# Side-chain recognition between a minibinder and galactose-1-phosphate uridylyltransferase

The target was galactose-1-phosphate uridylyltransferase from Bacillota.

Target sequence: MGRTHLHFDMQIGRKKPESIHNRDASCPFCERNSLTDVLEQRDSMIWLKNKFPVLQDTVQTVLVESDECDGDWSVYSKEHVRNLLAFGVEKWMAMERSKDFQSVLFFKNHGPYSGGSIRHPHMQIVGLNQYDYLQQVKQSDFEGIVIDQEDGVEVTLSTQPRASFFEYNVVLSNHDRLGRMAEYLQILAHWILNHVNPRFQSYNFFFYHWEGKLVAKVVPRFVTSPLFVGYSIPQVANNLEEVVREIRSHYF

Starting minibinder, 86 residues: GINFFKVYIDNKNYLEKLIDKLYKKGESIPDIRYKALMTYAEMGMKVYEELEKRGEFNGENKFYAQQVGDALLTAVFQKLEELKKQ

In silico complex, binder last:
Amino acid sequence: MGRTHLHFDMQIGRKKPESIHNRDASCPFCERNSLTDVLEQRDSMIWLKNKFPVLQDTVQTVLVESDECDGDWSVYSKEHVRNLLAFGVEKWMAMERSKDFQSVLFFKNHGPYSGGSIRHPHMQIVGLNQYDYLQQVKQSDFEGIVIDQEDGVEVTLSTQPRASFFEYNVVLSNHDRLGRMAEYLQILAHWILNHVNPRFQSYNFFFYHWEGKLVAKVVPRFVTSPLFVGYSIPQVANNLEEVVREIRSHYF
Amino acid sequence: GINFFKVYIDNKNYLEKLIDKLYKKGESIPDIRYKALMTYAEMGMKVYEELEKRGEFNGENKFYAQQVGDALLTAVFQKLEELKKQ
Repeated sequence: MGRTHLHFDMQIGRKKPESIHNRDASCPFCERNSLTDVLEQRDSMIWLKNKFPVLQDTVQTVLVESDECDGDWSVYSKEHVRNLLAFGVEKWMAMERSKDFQSVLFFKNHGPYSGGSIRHPHMQIVGLNQYDYLQQVKQSDFEGIVIDQEDGVEVTLSTQPRASFFEYNVVLSNHDRLGRMAEYLQILAHWILNHVNPRFQSYNFFFYHWEGKLVAKVVPRFVTSPLFVGYSIPQVANNLEEVVREIRSHYF
Repeated sequence: GINFFKVYIDNKNYLEKLIDKLYKKGESIPDIRYKALMTYAEMGMKVYEELEKRGEFNGENKFYAQQVGDALLTAVFQKLEELKKQ
């Protein structure tokens, strides 16, 4: 029996740098020799444990996408996005196969309204000990009008979006086409940043291992929690007992 | 500091009245959804802008702003479902 909410650690949240919204903050990922808990480095990409794990009862890891603090999926070379997605999917699947977790999230927050904290581009791979991220996911989340397709991979516009104006899906039914999936994600990131409400400059990637396929949902973003938008996962602050103690101190 | 509960209540009331007004004008549910979501997105931007102006943008206030956003989004979808049943 899994949890109904992920628990957010308010003390860690207070300490976490918010460099997207505070431009004077130093970049934690640019000083590559100062990084700790590095799990693997591949070319300019680094997979490491999150220094600020705000979600309780999880293992939070970060995939730093490159050594470019001002990079983005929309502007990387095609070769880089192919290598990046291959690396990310490899680690996501390895964590799933470990059986150490009930489920494993793979997602990216980009931009000021995406829910992200750190400006330097990165993705996240998060092992959930007590929550199944698929429990609120259904087939209709991925149904849509085909934008483009090739054998083994397609891009659609959702006809039943979960939470956003427009939601895009990239459905991979043949793993050999993973490189093309990465290119479709790059196209969608570029499309959203330049043509879909450019005032927000924000998007997410949410990944799903769904009925034997890999699916990515690409979502233009506005102020909500990203895991609520992508997976219908609610969060609760971890300070509820402190709130109760405070009420008791004033009245009881 | 920002009163996030008041932000939620005021914005929820505004969104529900907007949805009702557009429905009474005969707009389709998909069009109402689009307009409501655009208004809701603007509300979230304003909350973030106010936090930045006050020098209060940190992870704690970001969490609360996001919780308000989640609650407002839920309220919009609940209201739209109520209209579909009429």

All structures and effects on binding were predicted computationally, not measured.

## The face of helix 3

The first round swapped binder aspartate 70 to phenylalanine. The aspartate had hydrogen-bonded to the backbone and side chain of target Ser225 and rested against Phe228. The predicted loss was large, and the swap was discarded. No reliable complex emerged, plausibly because a bulky ring cannot replace those hydrogen bonds.

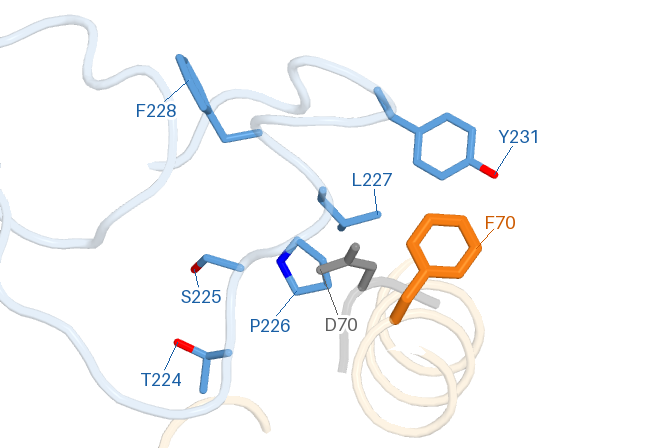
Aspartate 70 to phenylalanine near target Ser225 and Phe228, with the old side chain gray, the new one orange and target residues blue. Only one of the repeated predictions is pictured each time, with dashes for its possible hydrogen bonds; a bond that most other predictions lack is treated as absent in the text.

Binder glutamine 66, lying against target Thr224 and Ser225, was next changed to glutamate. This variant was predicted to bind better and became the parent sequence. Glutamate kept the same neighbors, so the contacts left the gain unexplained.

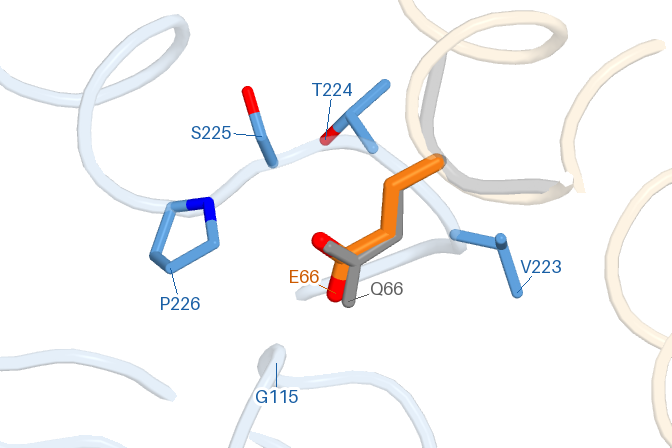
Glutamine 66 to glutamate beside target Thr224 and Ser225.

Two binder swaps followed together: glutamate 60 to valine and threonine 74 to valine. Glu60 had touched target Met10 and formed a salt bridge with Arg14, while Thr74 only grazed Phe228. The pair was predicted to be beneficial and was retained. Val60 still met Met10 and Arg14, without the salt bridge, and Val74 settled against Phe228, although binder Phe63 lost Met10. Added nonpolar contact may have helped, but neither swap was tested alone.

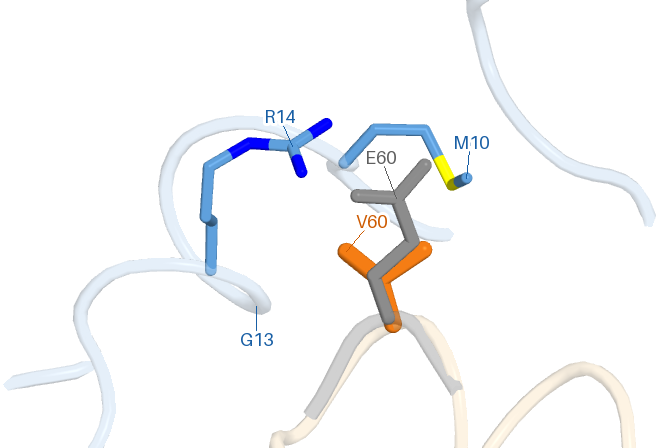
Glutamate 60 to valine among target Met10, Gly13 and Arg14.

The next round changed binder phenylalanine 63 to leucine and leucine 73 to isoleucine. The ring had covered target Phe8, Gln235, Val236 and Ala237, and Leu73 had touched Ala163. The pair was predicted to be neutral and was not kept. Leu63 reached only Phe8, Ile73 shifted to Thr224, and contacts with target Gly116, Ser164 and Phe165 lapsed elsewhere. Why these losses cost so little was unclear.

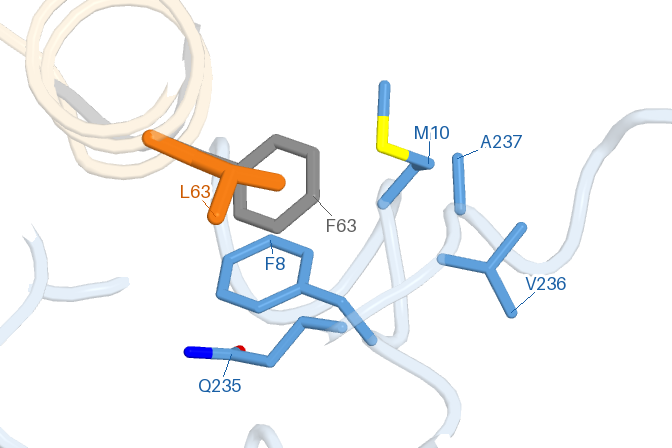
Phenylalanine 63 to leucine near target Phe8, Gln235, Val236 and Ala237.

## Helix 2, helix 3 and the loop between them

Binder alanine 41, nestled against target Phe200 and Phe222, was swapped to valine, along with asparagine 58 to isoleucine in the loop, where the asparagine had brushed target Glu18. The variant ranked far lower and was dropped. It had no dependable placement; valine may have crowded the aromatic rings, though the loop swap could also have been responsible.

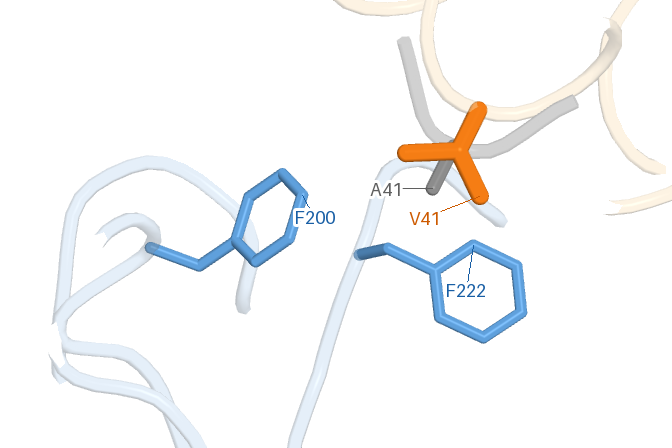
Alanine 41 to valine beside target Phe200 and Phe222.

Binder tyrosine 40 to arginine replaced a residue that hydrogen-bonded to the backbone of target Val223 and leaned on Thr224. Predicted binding diminished sharply, so the parent sequence stood. Arginine preserved the hydrogen bond but lost Thr224, and binder Val74 parted from target Phe228. A positive charge probably suited this partly nonpolar patch poorly.

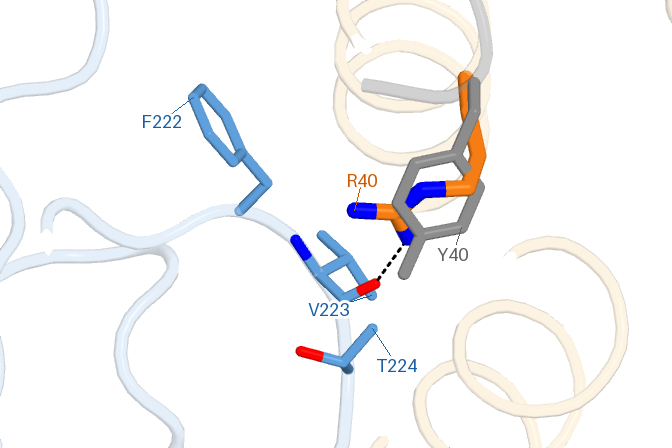
Tyrosine 40 to arginine near target Phe222, Val223 and Thr224.

Another round combined binder phenylalanine 57 to tyrosine with aspartate 70 to arginine. Phe57 had lain against target Glu18 and His21, while Asp70 held Ser225 and touched Phe228. The pair was predicted to be strongly deleterious and was set aside. No credible pose remained. Together with the first round, this suggested that position 70 needed a short hydrogen-bond acceptor, although Tyr57 may have contributed.

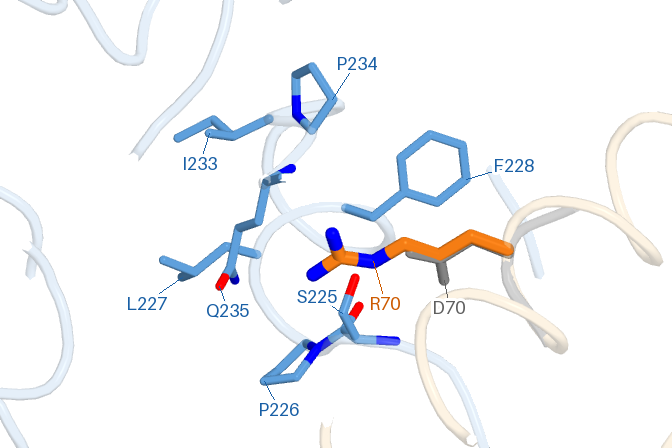
Aspartate 70 to arginine, overlaid on the parent's pose, near target Ser225 and Phe228.

Binder glutamate 66 to lysine and leucine 73 to arginine altered residues touching target Thr224 and Ser225, and Ala163, respectively. A large predicted loss ruled the pair out. The complex could not be placed with confidence; nearby target Arg221 and Arg162 may have repelled the added positive charges.

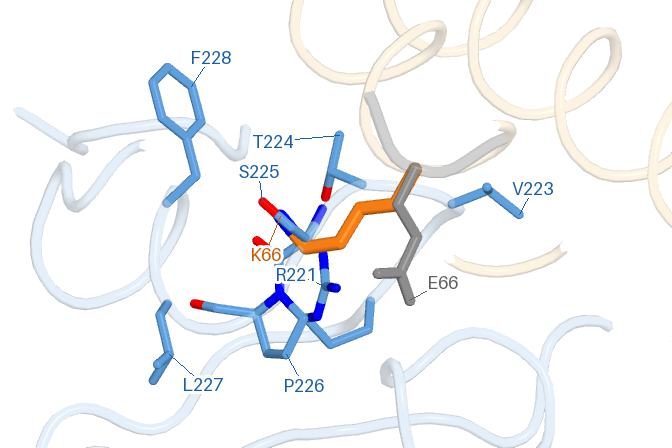
Glutamate 66 to lysine, overlaid on the parent's pose, near target Arg221, Thr224 and Ser225.

## Contacts around target Arg199, Phe222 and Phe165

Binder glutamate 42, salt-bridged to target Arg199, was swapped to glutamine. The variant was predicted to bind much worse and was abandoned. Gln42 made no lasting contact with the target. Because the two side chains are nearly the same size, the missing negative charge was the likely cause.

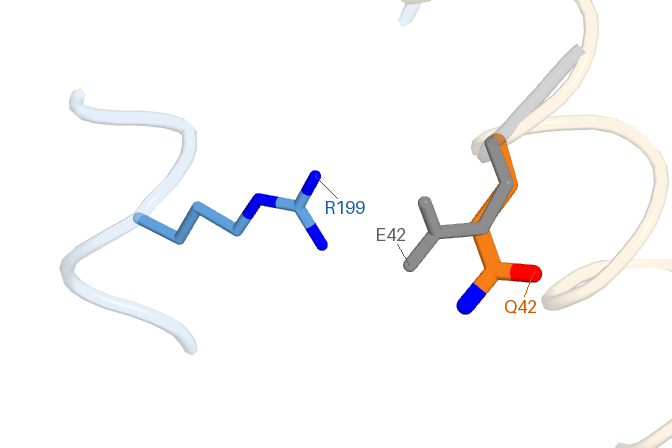
Glutamate 42 to glutamine opposite target Arg199.

Next came binder tyrosine 34 to glutamine and tyrosine 40 to leucine. Tyr34 had rested on target Phe165, and Tyr40 had engaged the Val223 backbone and Thr224. Together they were predicted to boost binding, giving a new parent sequence. Gln34 stayed against Phe165 and added a hydrogen bond to its backbone, while Leu40 traded the tyrosine's contacts for Phe222. Elsewhere, binder Arg33 gained a hydrogen bond to the target's Pro161 backbone, Leu37 met target Ser164, and Asp70 nestled against target Ser225. The smaller side chains may have seated helix 2 more snugly, but their separate effects were unknown.

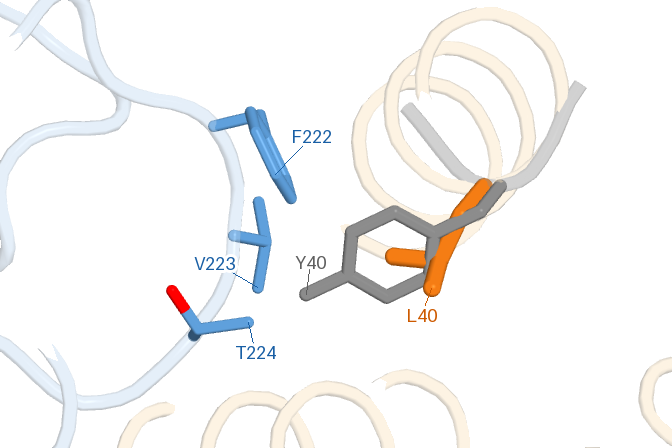
Tyrosine 40 to leucine near target Phe222, Val223 and Thr224.

Binder glutamate 42 to proline was then paired with phenylalanine 77 to valine, replacing the partner of target Arg199 and a ring lying on target Arg162 and Ala163. This variant ranked far lower and was not adopted. No convincing complex formed in the prediction. Losing the salt bridge could have sufficed, and proline may also have distorted helix 2.

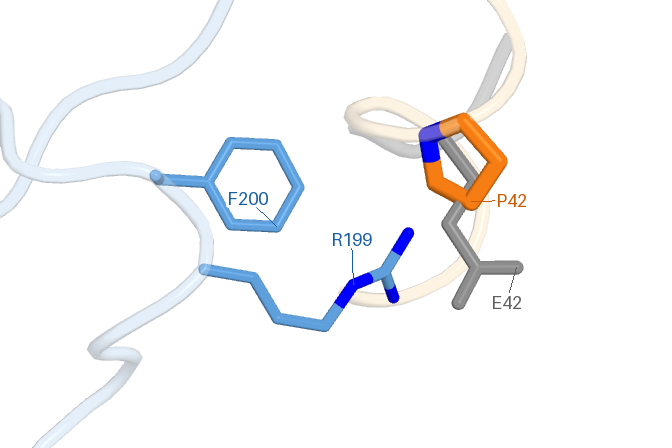
Glutamate 42 to proline, overlaid on the parent's pose, near target Arg199 and Phe200.

The following round took binder glutamate 42 to serine and leucine 73 to arginine. Glu42 had paired with target Arg199, and Leu73 by then touched target Thr224. Predicted binding fell steeply, and both swaps were discarded. The pose was again uncertain, consistent with a need for charge at position 42. Arg73 was never tried alone, so its share remained unresolved.

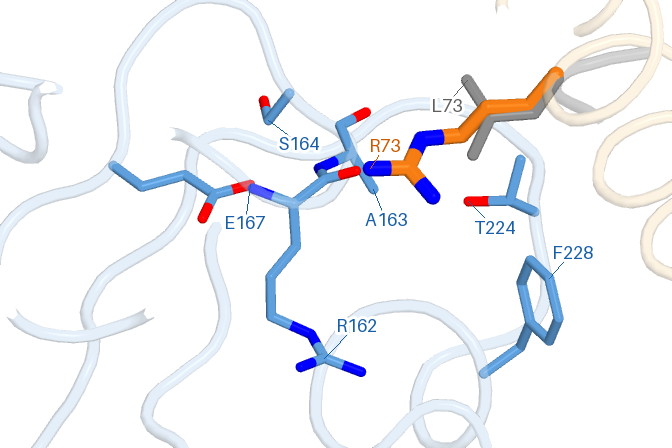
Leucine 73 to arginine, overlaid on the parent's pose, near target Arg162, Ala163 and Thr224.

## The surfaces near target His21 and Phe200

Binder glutamate 52, which touched and hydrogen-bonded to target His21, was swapped to proline. The prediction was essentially unchanged, and the parent sequence stayed. Pro52 held no persistent contact, while binder Lys62 exchanged packing against target Glu18 for Gly115. The hydrogen bond to His21 apparently contributed little.

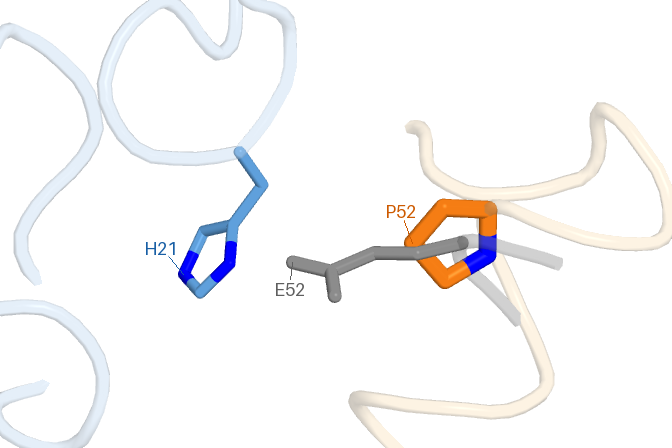
Glutamate 52 to proline beside target His21.

Binder leucine 37 to lysine accompanied alanine 41 to leucine. Leu37 had lain on target Ser164 and Phe165, and Ala41 against Phe200 and Phe222. The pair brought a large predicted loss and was rejected. No trustworthy pose was found. As with valine, a larger residue 41 may not have fitted, though burying a lysine could also explain the result.

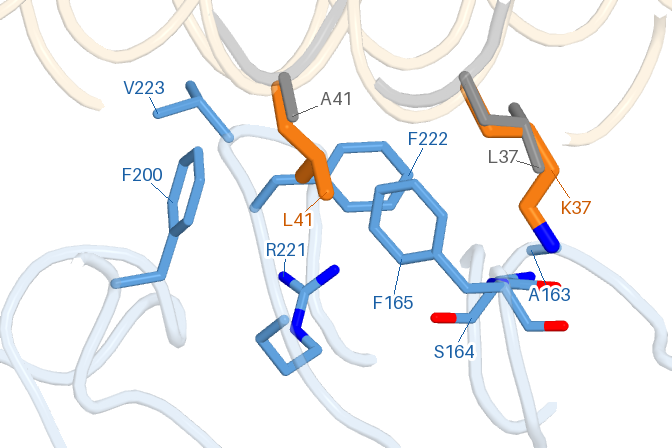
Alanine 41 to leucine and leucine 37 to lysine, overlaid on the parent's pose, near target Phe165, Phe200 and Phe222.

Binder phenylalanine 57 to serine was tried with alanine 65 to isoleucine. Phe57 had covered target Glu18 and His21, its backbone hydrogen-bonding to Asn22, while Ala65 scarcely reached target Val223. The variant was predicted to bind far worse and went no further. Ser57 kept only the backbone bond, and Ile65 pressed on Val223. Hydrogen bonds to target Pro161 and Phe165 vanished, as did binder Lys62's packing on target Glu18. Either the missing ring or the added bulk could have shifted the binder.

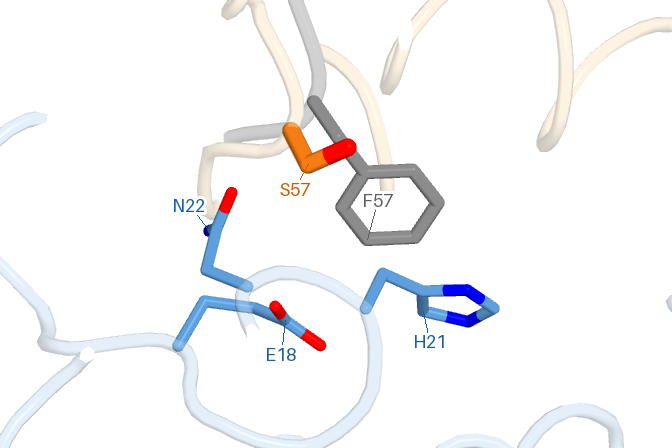
Phenylalanine 57 to serine near target Glu18, His21 and Asn22.

A further round changed binder lysine 62 to glutamine and phenylalanine 77 to tyrosine. Lys62 had salt-bridged target Glu18 and hydrogen-bonded to Ser117 and the Gly115 and Gly116 backbones; Phe77 had rested on target Arg162 and Ala163. The pair ranked level with the parent sequence and was not carried forward. Gln62 retained only the backbone bonds, Tyr77 kept the ring's contacts, and binder Arg33 released target Pro161. This salt bridge seemed dispensable, unless tyrosine compensated.

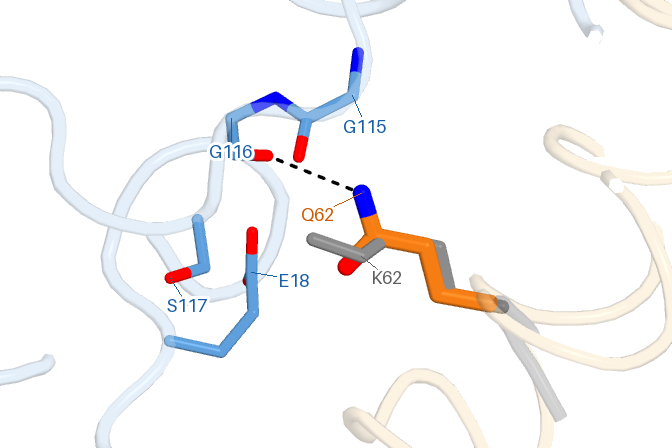
Lysine 62 to glutamine near target Glu18, Gly115, Gly116 and Ser117.

## The interface as a whole

The best design carried Gln34, Leu40, Val60, Glu66 and Val74. It was predicted to bind far better than the starting minibinder, with a confidently modelled interface.

Best sequence: GINFFKVYIDNKNYLEKLIDKLYKKGESIPDIRQKALMTLAEMGMKVYEELEKRGEFNGVNKFYAEQVGDALLVAVFQKLEELKKQ

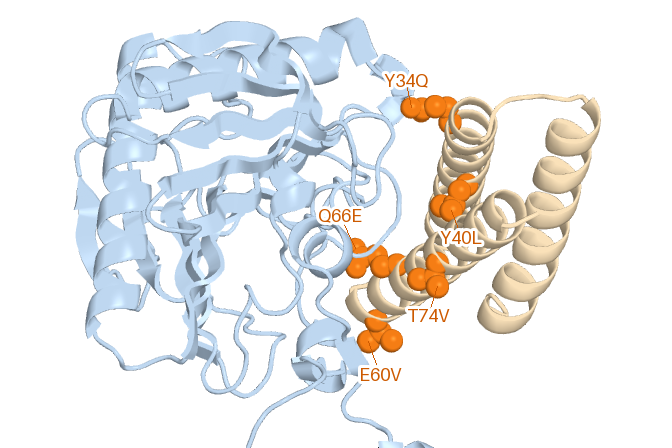
The final complex, with the target pale blue, the binder pale orange and side chains differing from the start as orange spheres.

The predictions most clearly favored two acidic binder residues: Glu42 opposite target Arg199, and Asp70 hydrogen-bonded to target Ser225. Glutamate also outranked glutamine at binder position 66.

Evidence from paired swaps was less certain. It favored a small Ala41 against target Phe200 and Phe222, leucines at binder positions 37 and 40, valines at 60 and 74, Phe57 over target Glu18 and His21, and Gln34 reaching the target's Phe165 backbone. Binder positions 52, 62 and 63 appeared more forgiving.

The predictions argued against removing either key acid or placing arginine at binder position 40 and, more tentatively, against enlarging Ala41 or introducing positive charge at 37, 66 or 73.